# Shaping a minibinder against ribosomal protein uS8

The target was uS8, a bacterial protein of the small ribosomal subunit.

Target sequence: MTHPISDMVVRIKNAYKVGKERVSMPYSKLKENICEILKEEGFINDFTIENVDLISIKSINIKLAYFEKVKPVIVDIKTTSTPGIKFYKKVKDMRRYKNGLGVEIFSTSSGILTDVSCRKEGVGGLSLLTVF

The starting binder was a helical miniprotein of 83 residues: DLLKYFEKMGNSKEWLKEIEEAIKEAEREEDLEEKLRMADEIRRATQILIERIKNRKLKRKAKHYLHYATAVFVFAEKKLAAQ

A model of the two together, with the target as the first chain:
Amino acid sequence: MTHPISDMVVRIKNAYKVGKERVSMPYSKLKENICEILKEEGFINDFTIENVDLISIKSINIKLAYFEKVKPVIVDIKTTSTPGIKFYKKVKDMRRYKNGLGVEIFSTSSGILTDVSCRKEGVGGLSLLTVF
Amino acid sequence: DLLKYFEKMGNSKEWLKEIEEAIKEAEREEDLEEKLRMADEIRRATQILIERIKNRKLKRKAKHYLHYATAVFVFAEKKLAAQ
């Protein structure tokens, strides 16, 4: 199995590239927390958690966001930290990703946060992905 | 002055409509330097107006527009750099 965040990023990127309305992936709480941020920041339209079968295996179904129905609202989405290379940042080393054009998403002791929220809460963390 | 123009609108739905039309105009612009200027102005004005929107659905829609205006900006910036 590949790195779950990298798989999520690739699925979203590929779905936008071909103009899909929705993309699905296996559920995890980490992915759900990332989707909450992506929705709140306006990089996706919405998401739902769906049961795949009778034994309660779950998936996340993401509704992608488009300008005029066919024009993706994102420029790019990229994984930052991987199992082989981790990027930890202290609060003092955090800067607004692309001067605020996008967001960097972190795993912290306080949960999954954006770069802006990390600075507000005074916590550092492991960089997971960037989007703009 | 695009921000002042948007501020004259009476409500958030009118702001979103005018932002959408401004983005379409920037997309249609063939002069890359002018396209870049237009997209940047739209993006900056939209960022300010987003903070004033109370309705969560409308705010998210404005963020979609902001991100697409960013895409137009990046497209023009990349094309100009390639000249």

The site on the target included a helix end carrying K39, E40 and E41, loops running through G42 and from A65 to V73, and a hydrophobic patch around L101 and F132. The binder faced it with its second, third and fourth helices. Every structure and outcome here came from computation, and none from experiment.

## E27->D + H64->K

Introducing E27->D + H64->K was predicted to raise binding. On the binder's second helix, the shorter D27 kept the salt bridge to target K71 but stopped packing against it. On the fourth helix, K64 left target G42 and N45, stayed against A65 and reached V73. Binder R56 and K63 also gained salt bridges to target E40 and E41, respectively, which may explain the improvement. Both replacements were carried forward.

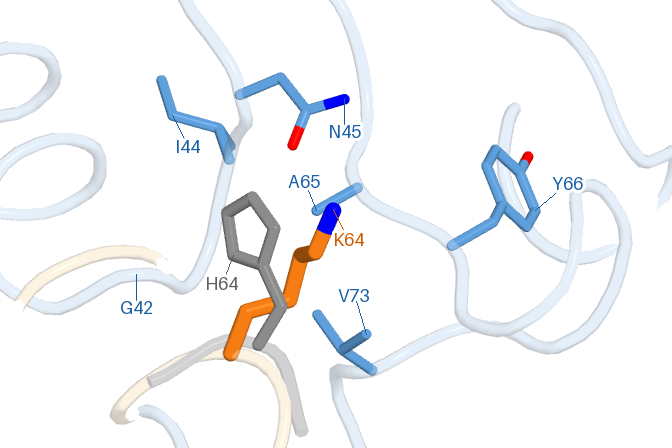
H64->K is shown near target G42, N45, A65 and V73, with the old side chain gray, the new one orange and target residues blue. Each close-up shows one of several predicted models, with close polar atoms joined by dashes; only those that persist from model to model count as bonds in the text.

## R60->K + K63->N

The R60->K + K63->N form gripped the target far less tightly in the model. Both fourth-helix residues still touched the target's acidic helix end, but position 60 lost its salt bridge to E40 and position 63 its bridge to E41. Contact without charge pairing was apparently insufficient.

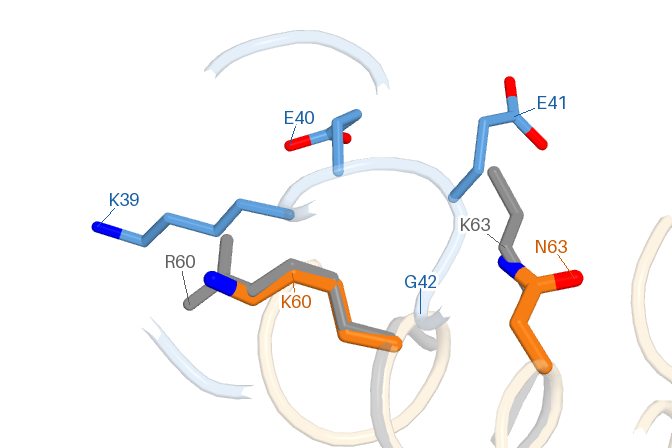
R60->K + K63->N is shown beside target K39, E40 and E41.

## R43->V + K64->S

The modelled interaction of the R43->V + K64->S variant gained strength over the running best. On the third helix, V43 lay against target L101 as arginine had, offering a nonpolar partner for a nonpolar residue. Binder S64 traded packing on target A65 and V73 for a hydrogen bond to the backbone of G42. Either could have helped, and this variant became the running best.

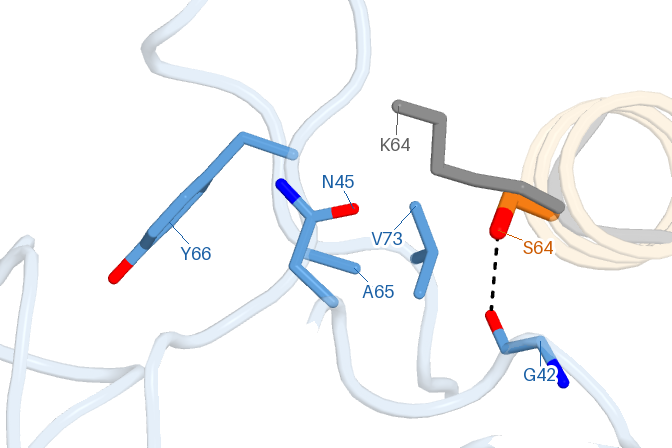
K64->S is shown near target G42, A65 and V73.

## K24->R + Q47->R

With K24->R + Q47->R, the binder was expected to grip about the same. Binder R24 preserved lysine's packing on target F67 and E68 and its salt bridge to the latter. On the third helix, R47 stayed against target L101 and added a hydrogen bond to the N99 backbone, but approached the like charge of R96, perhaps cancelling any benefit. Neither was kept.

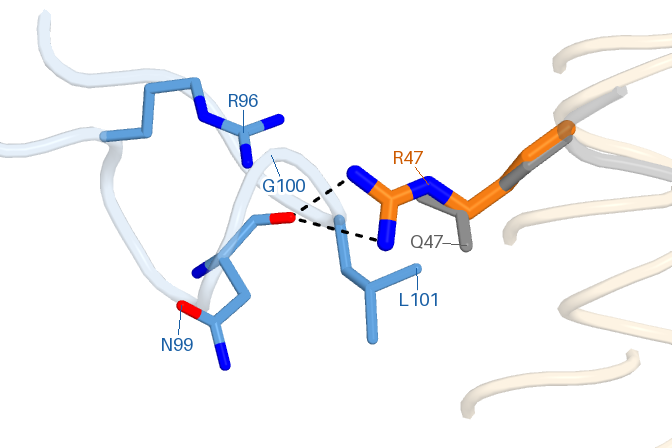
Q47->R is shown near target R96, N99 and L101.

## K24->R + L36->I

Introducing K24->R + L36->I left predicted binding intact. Arginine again reproduced lysine's contacts with target F67 and E68, suggesting that either long, positive side chain served. Binder position 36 had no lasting contact with the target before or after. The running best stood.

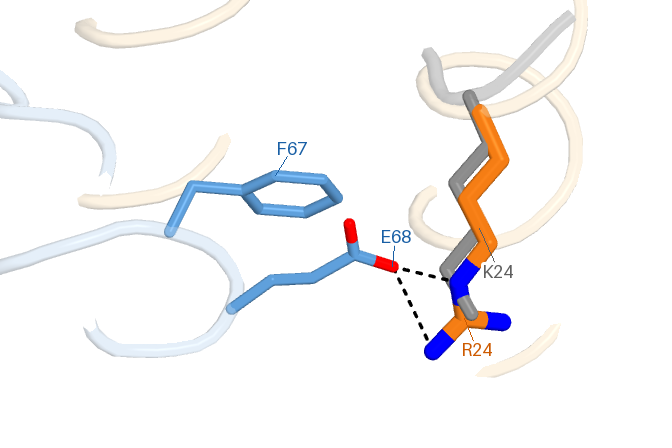
K24->R is shown beside target F67 and E68.

## R60->E + Y68->E

The R60->E + Y68->E form was computed to grip far less tightly. Binder R60 had paired with target E40, and binder Y68 had rested on target F67 and K71. The variant could not be placed reliably, so its contacts were unknown. Repulsion from target E40 and loss of aromatic packing were both plausible causes.

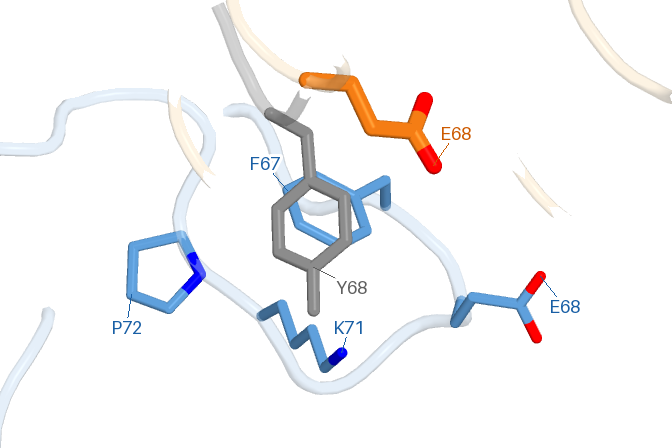
Binder Y68->E is shown near target F67, E68 and K71.

## H67->M + T70->I

The H67->M + T70->I variant lost much of its predicted strength against the running best. Binder H67 had hydrogen-bonded to the backbone of target E41 while nestling against G42, F43 and V73, and binder T70 had touched target L101. No dependable binding arrangement emerged. Methionine could not supply histidine's hydrogen bond, though the bulkier isoleucine may also have mattered.

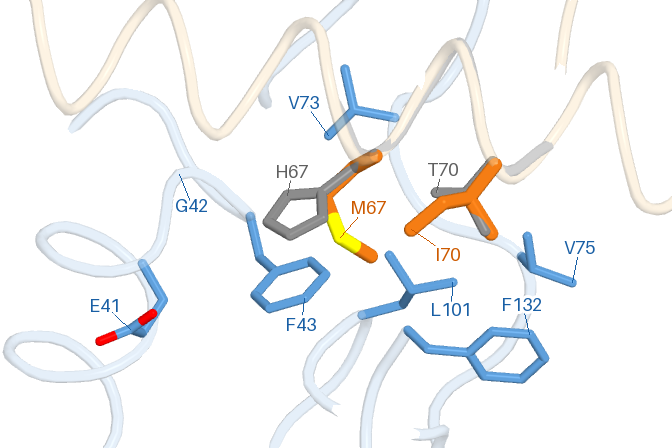
H67->M + T70->I is laid onto the earlier design's pose, near target E41, F43, V73 and L101.

## A22->S + Q47->R

With A22->S + Q47->R, the modelled grip was about the same. Binder position 22 made no steady target contact with either residue. Binder R47 again combined a hydrogen bond to the target's N99 backbone with an approach to its positive R96, and the pair was set aside.

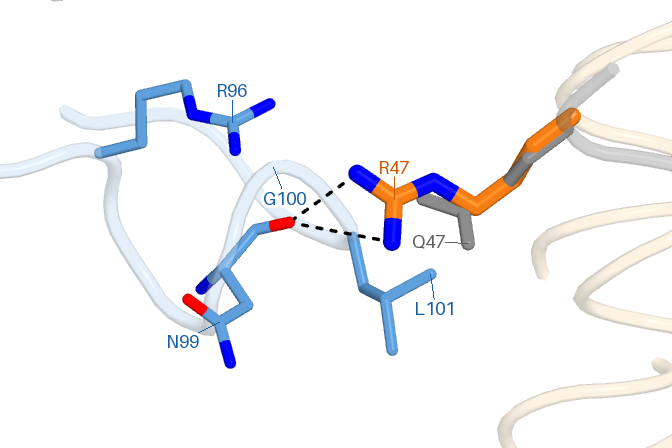
Q47->R is shown with target R96, N99 and L101.

## E20->Y + Q47->L

Introducing E20->Y + Q47->L was expected to leave binding intact. On the second helix, Y20 extended its packing from target F67 to E68, but binder K24 lost its salt bridge there, possibly an even trade. Binder L47 touched target L101 as glutamine had. The added hydrophobic surface brought no net gain and was not retained.

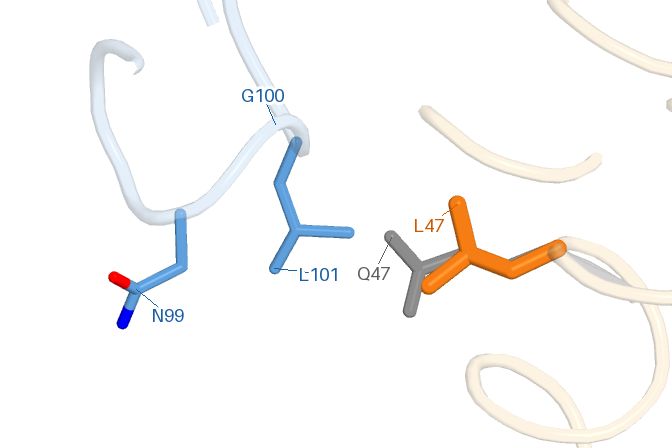
Q47->L is shown near target N99, G100 and L101.

## R56->A + A71->V

The R56->A + A71->V form gripped just as tightly in the prediction. Alanine gave up binder R56's salt bridge to target E40. Further along the fourth helix, where A71 had only grazed target V75, valine packed against V73, I74 and V75. The effects may have balanced, or both may have been small. The running best stayed unchanged.

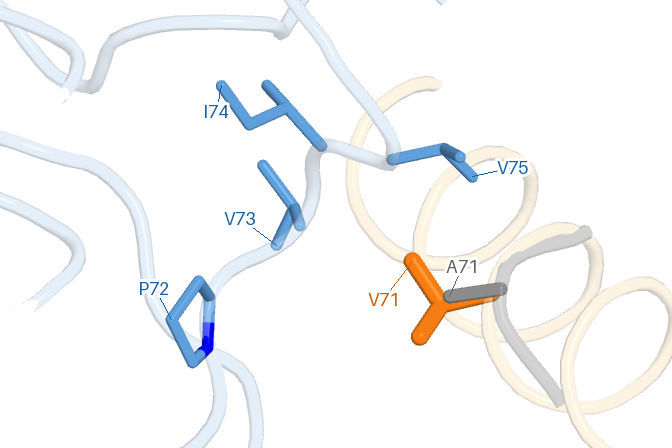
A71->V is shown against target V73, I74 and V75.

## V43->M + S64->K

The V43->M + S64->K variant kept the computed strength of the running best. Binder M43 still met target L101, while K64 exchanged the hydrogen bond to target G42 for packing on A65. Elsewhere, binder Q47 gained a hydrogen bond to the target's N99 backbone, and binder T70 reached target F132. Serine thus seemed replaceable in this setting, although V43 and S64 remained in the design.

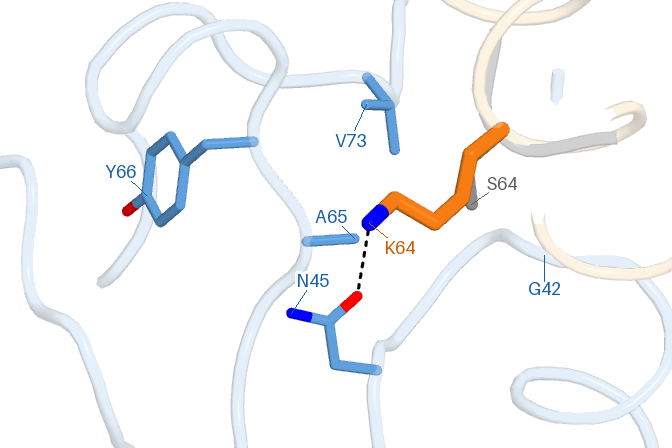
S64->K is shown near target G42 and A65.

## D27->N + K63->A

With D27->N + K63->A, the binder was predicted to grip worse. Neutral N27 lost the salt bridge to target K71. Binder A63 only brushed the target, losing lysine's salt bridge to E41 and hydrogen bond to the E40 backbone. Removing either charge could have caused the decline.

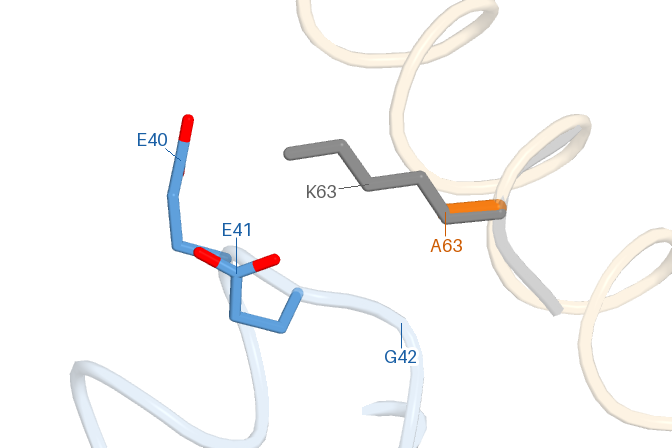
K63->A is shown beside target E40, E41 and G42.

## E20->R + K24->R

Introducing E20->R + K24->R left modelled binding about where it was. Both arginines lay against target F67 and paired with target E68, a new salt bridge for position 20. The contacts did not explain why this brought no gain, and neither replacement was adopted.

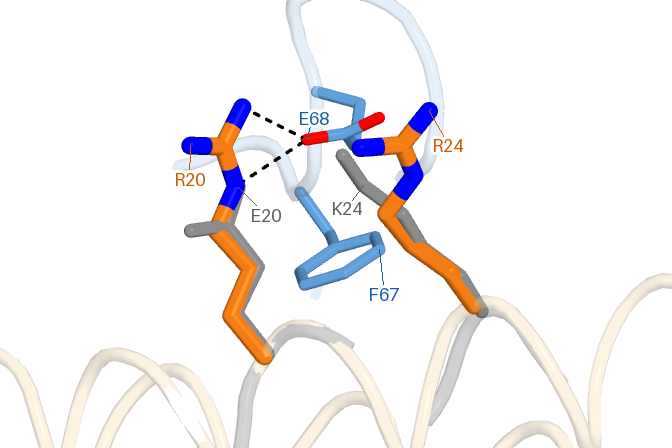
E20->R + K24->R is shown beside target F67 and E68.

## D27->K + R56->Y

The D27->K + R56->Y form was expected to grip far less tightly. Binder K27 put a positive charge beside target K71, turning attraction into repulsion. Binder Y56 touched target E40 without pairing charges, and binder R60 lost its bridge to E40 too. Since alanine had been tolerated at position 56, the charge reversal or the disturbance to R60 seemed likelier causes than losing R56 itself.

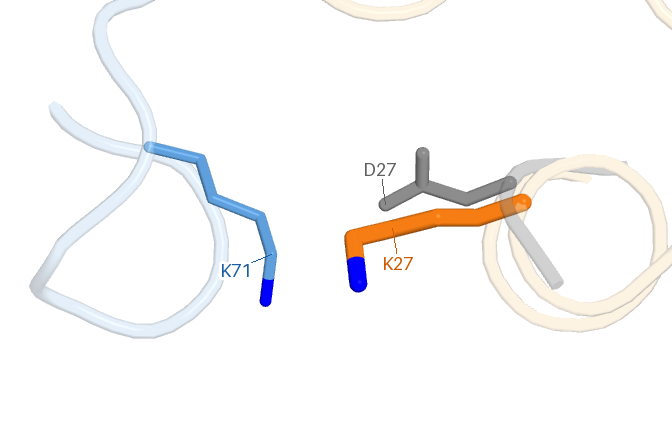
D27->K is shown beside target K71.

## K63->I + H67->E

The predicted interaction of the K63->I + H67->E variant was far weaker than that of the running best, and its position on the target was uncertain. The replacements removed the side chains that had hydrogen-bonded to the backbone of target E40 and E41. They also swapped a positive charge for a negative one near this acidic stretch, which probably compounded the loss.

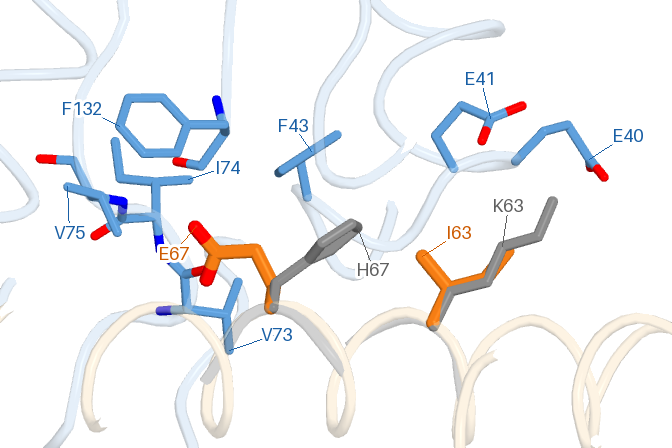
K63->I + H67->E is laid onto the earlier design's pose, near target E40, E41, F43 and V73.

## R56->H + H67->I

With R56->H + H67->I, the computed grip was far worse, again without a trustworthy placement. Binder R56 had bridged to target E40 but had seemed dispensable earlier. Suspicion therefore fell on I67, whose branched, nonpolar side chain could not reproduce histidine's hydrogen bond to the target's E41 backbone.

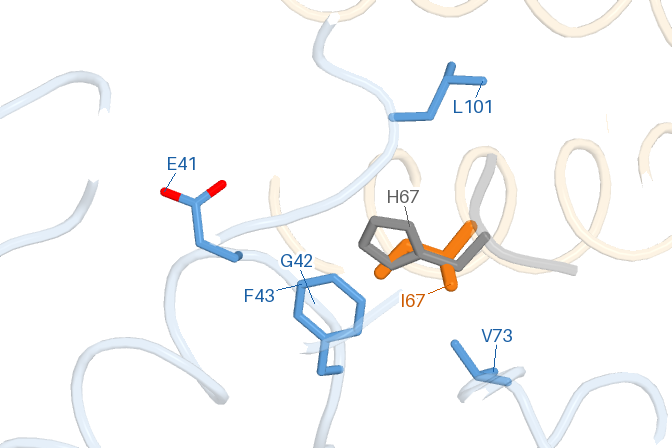
H67->I is shown near target E41, G42, F43 and V73.

## What the predictions favored

The best design overall came from the third variant and carried E27->D + R43->V + H64->S relative to the start. It had a confidently modelled interface and was predicted to bind better than the starting design.

Final sequence: DLLKYFEKMGNSKEWLKEIEEAIKEADREEDLEEKLRMADEIVRATQILIERIKNRKLKRKAKSYLHYATAVFVFAEKKLAAQ

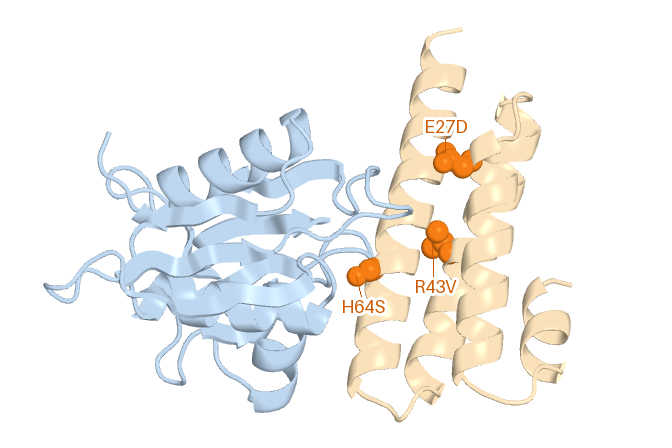
The whole final complex is shown with the target pale blue, the binder pale orange and the side chains that differ from the start as orange spheres.

The predictions favored a fourth helix with R60 and K63 supplying positive charge to target E40 and E41, and H67 combining a hydrogen bond to the target backbone with packing against F43 and V73. They also favored an acid at binder position 27 facing target K71. The binder covered target F67 with residues including I23, Y65 and Y68, and met target L101 with valine or methionine at position 43.

Binder positions 20, 47 and 64 allowed some variety, and 24 accepted lysine or arginine, but extra contacts did not reliably improve predicted binding. Because replacements came in pairs, individual roles remained inferences. The changes to avoid were those common to the weaker variants: replacing H67 or K63, altering R60, or removing the negative charge at position 27.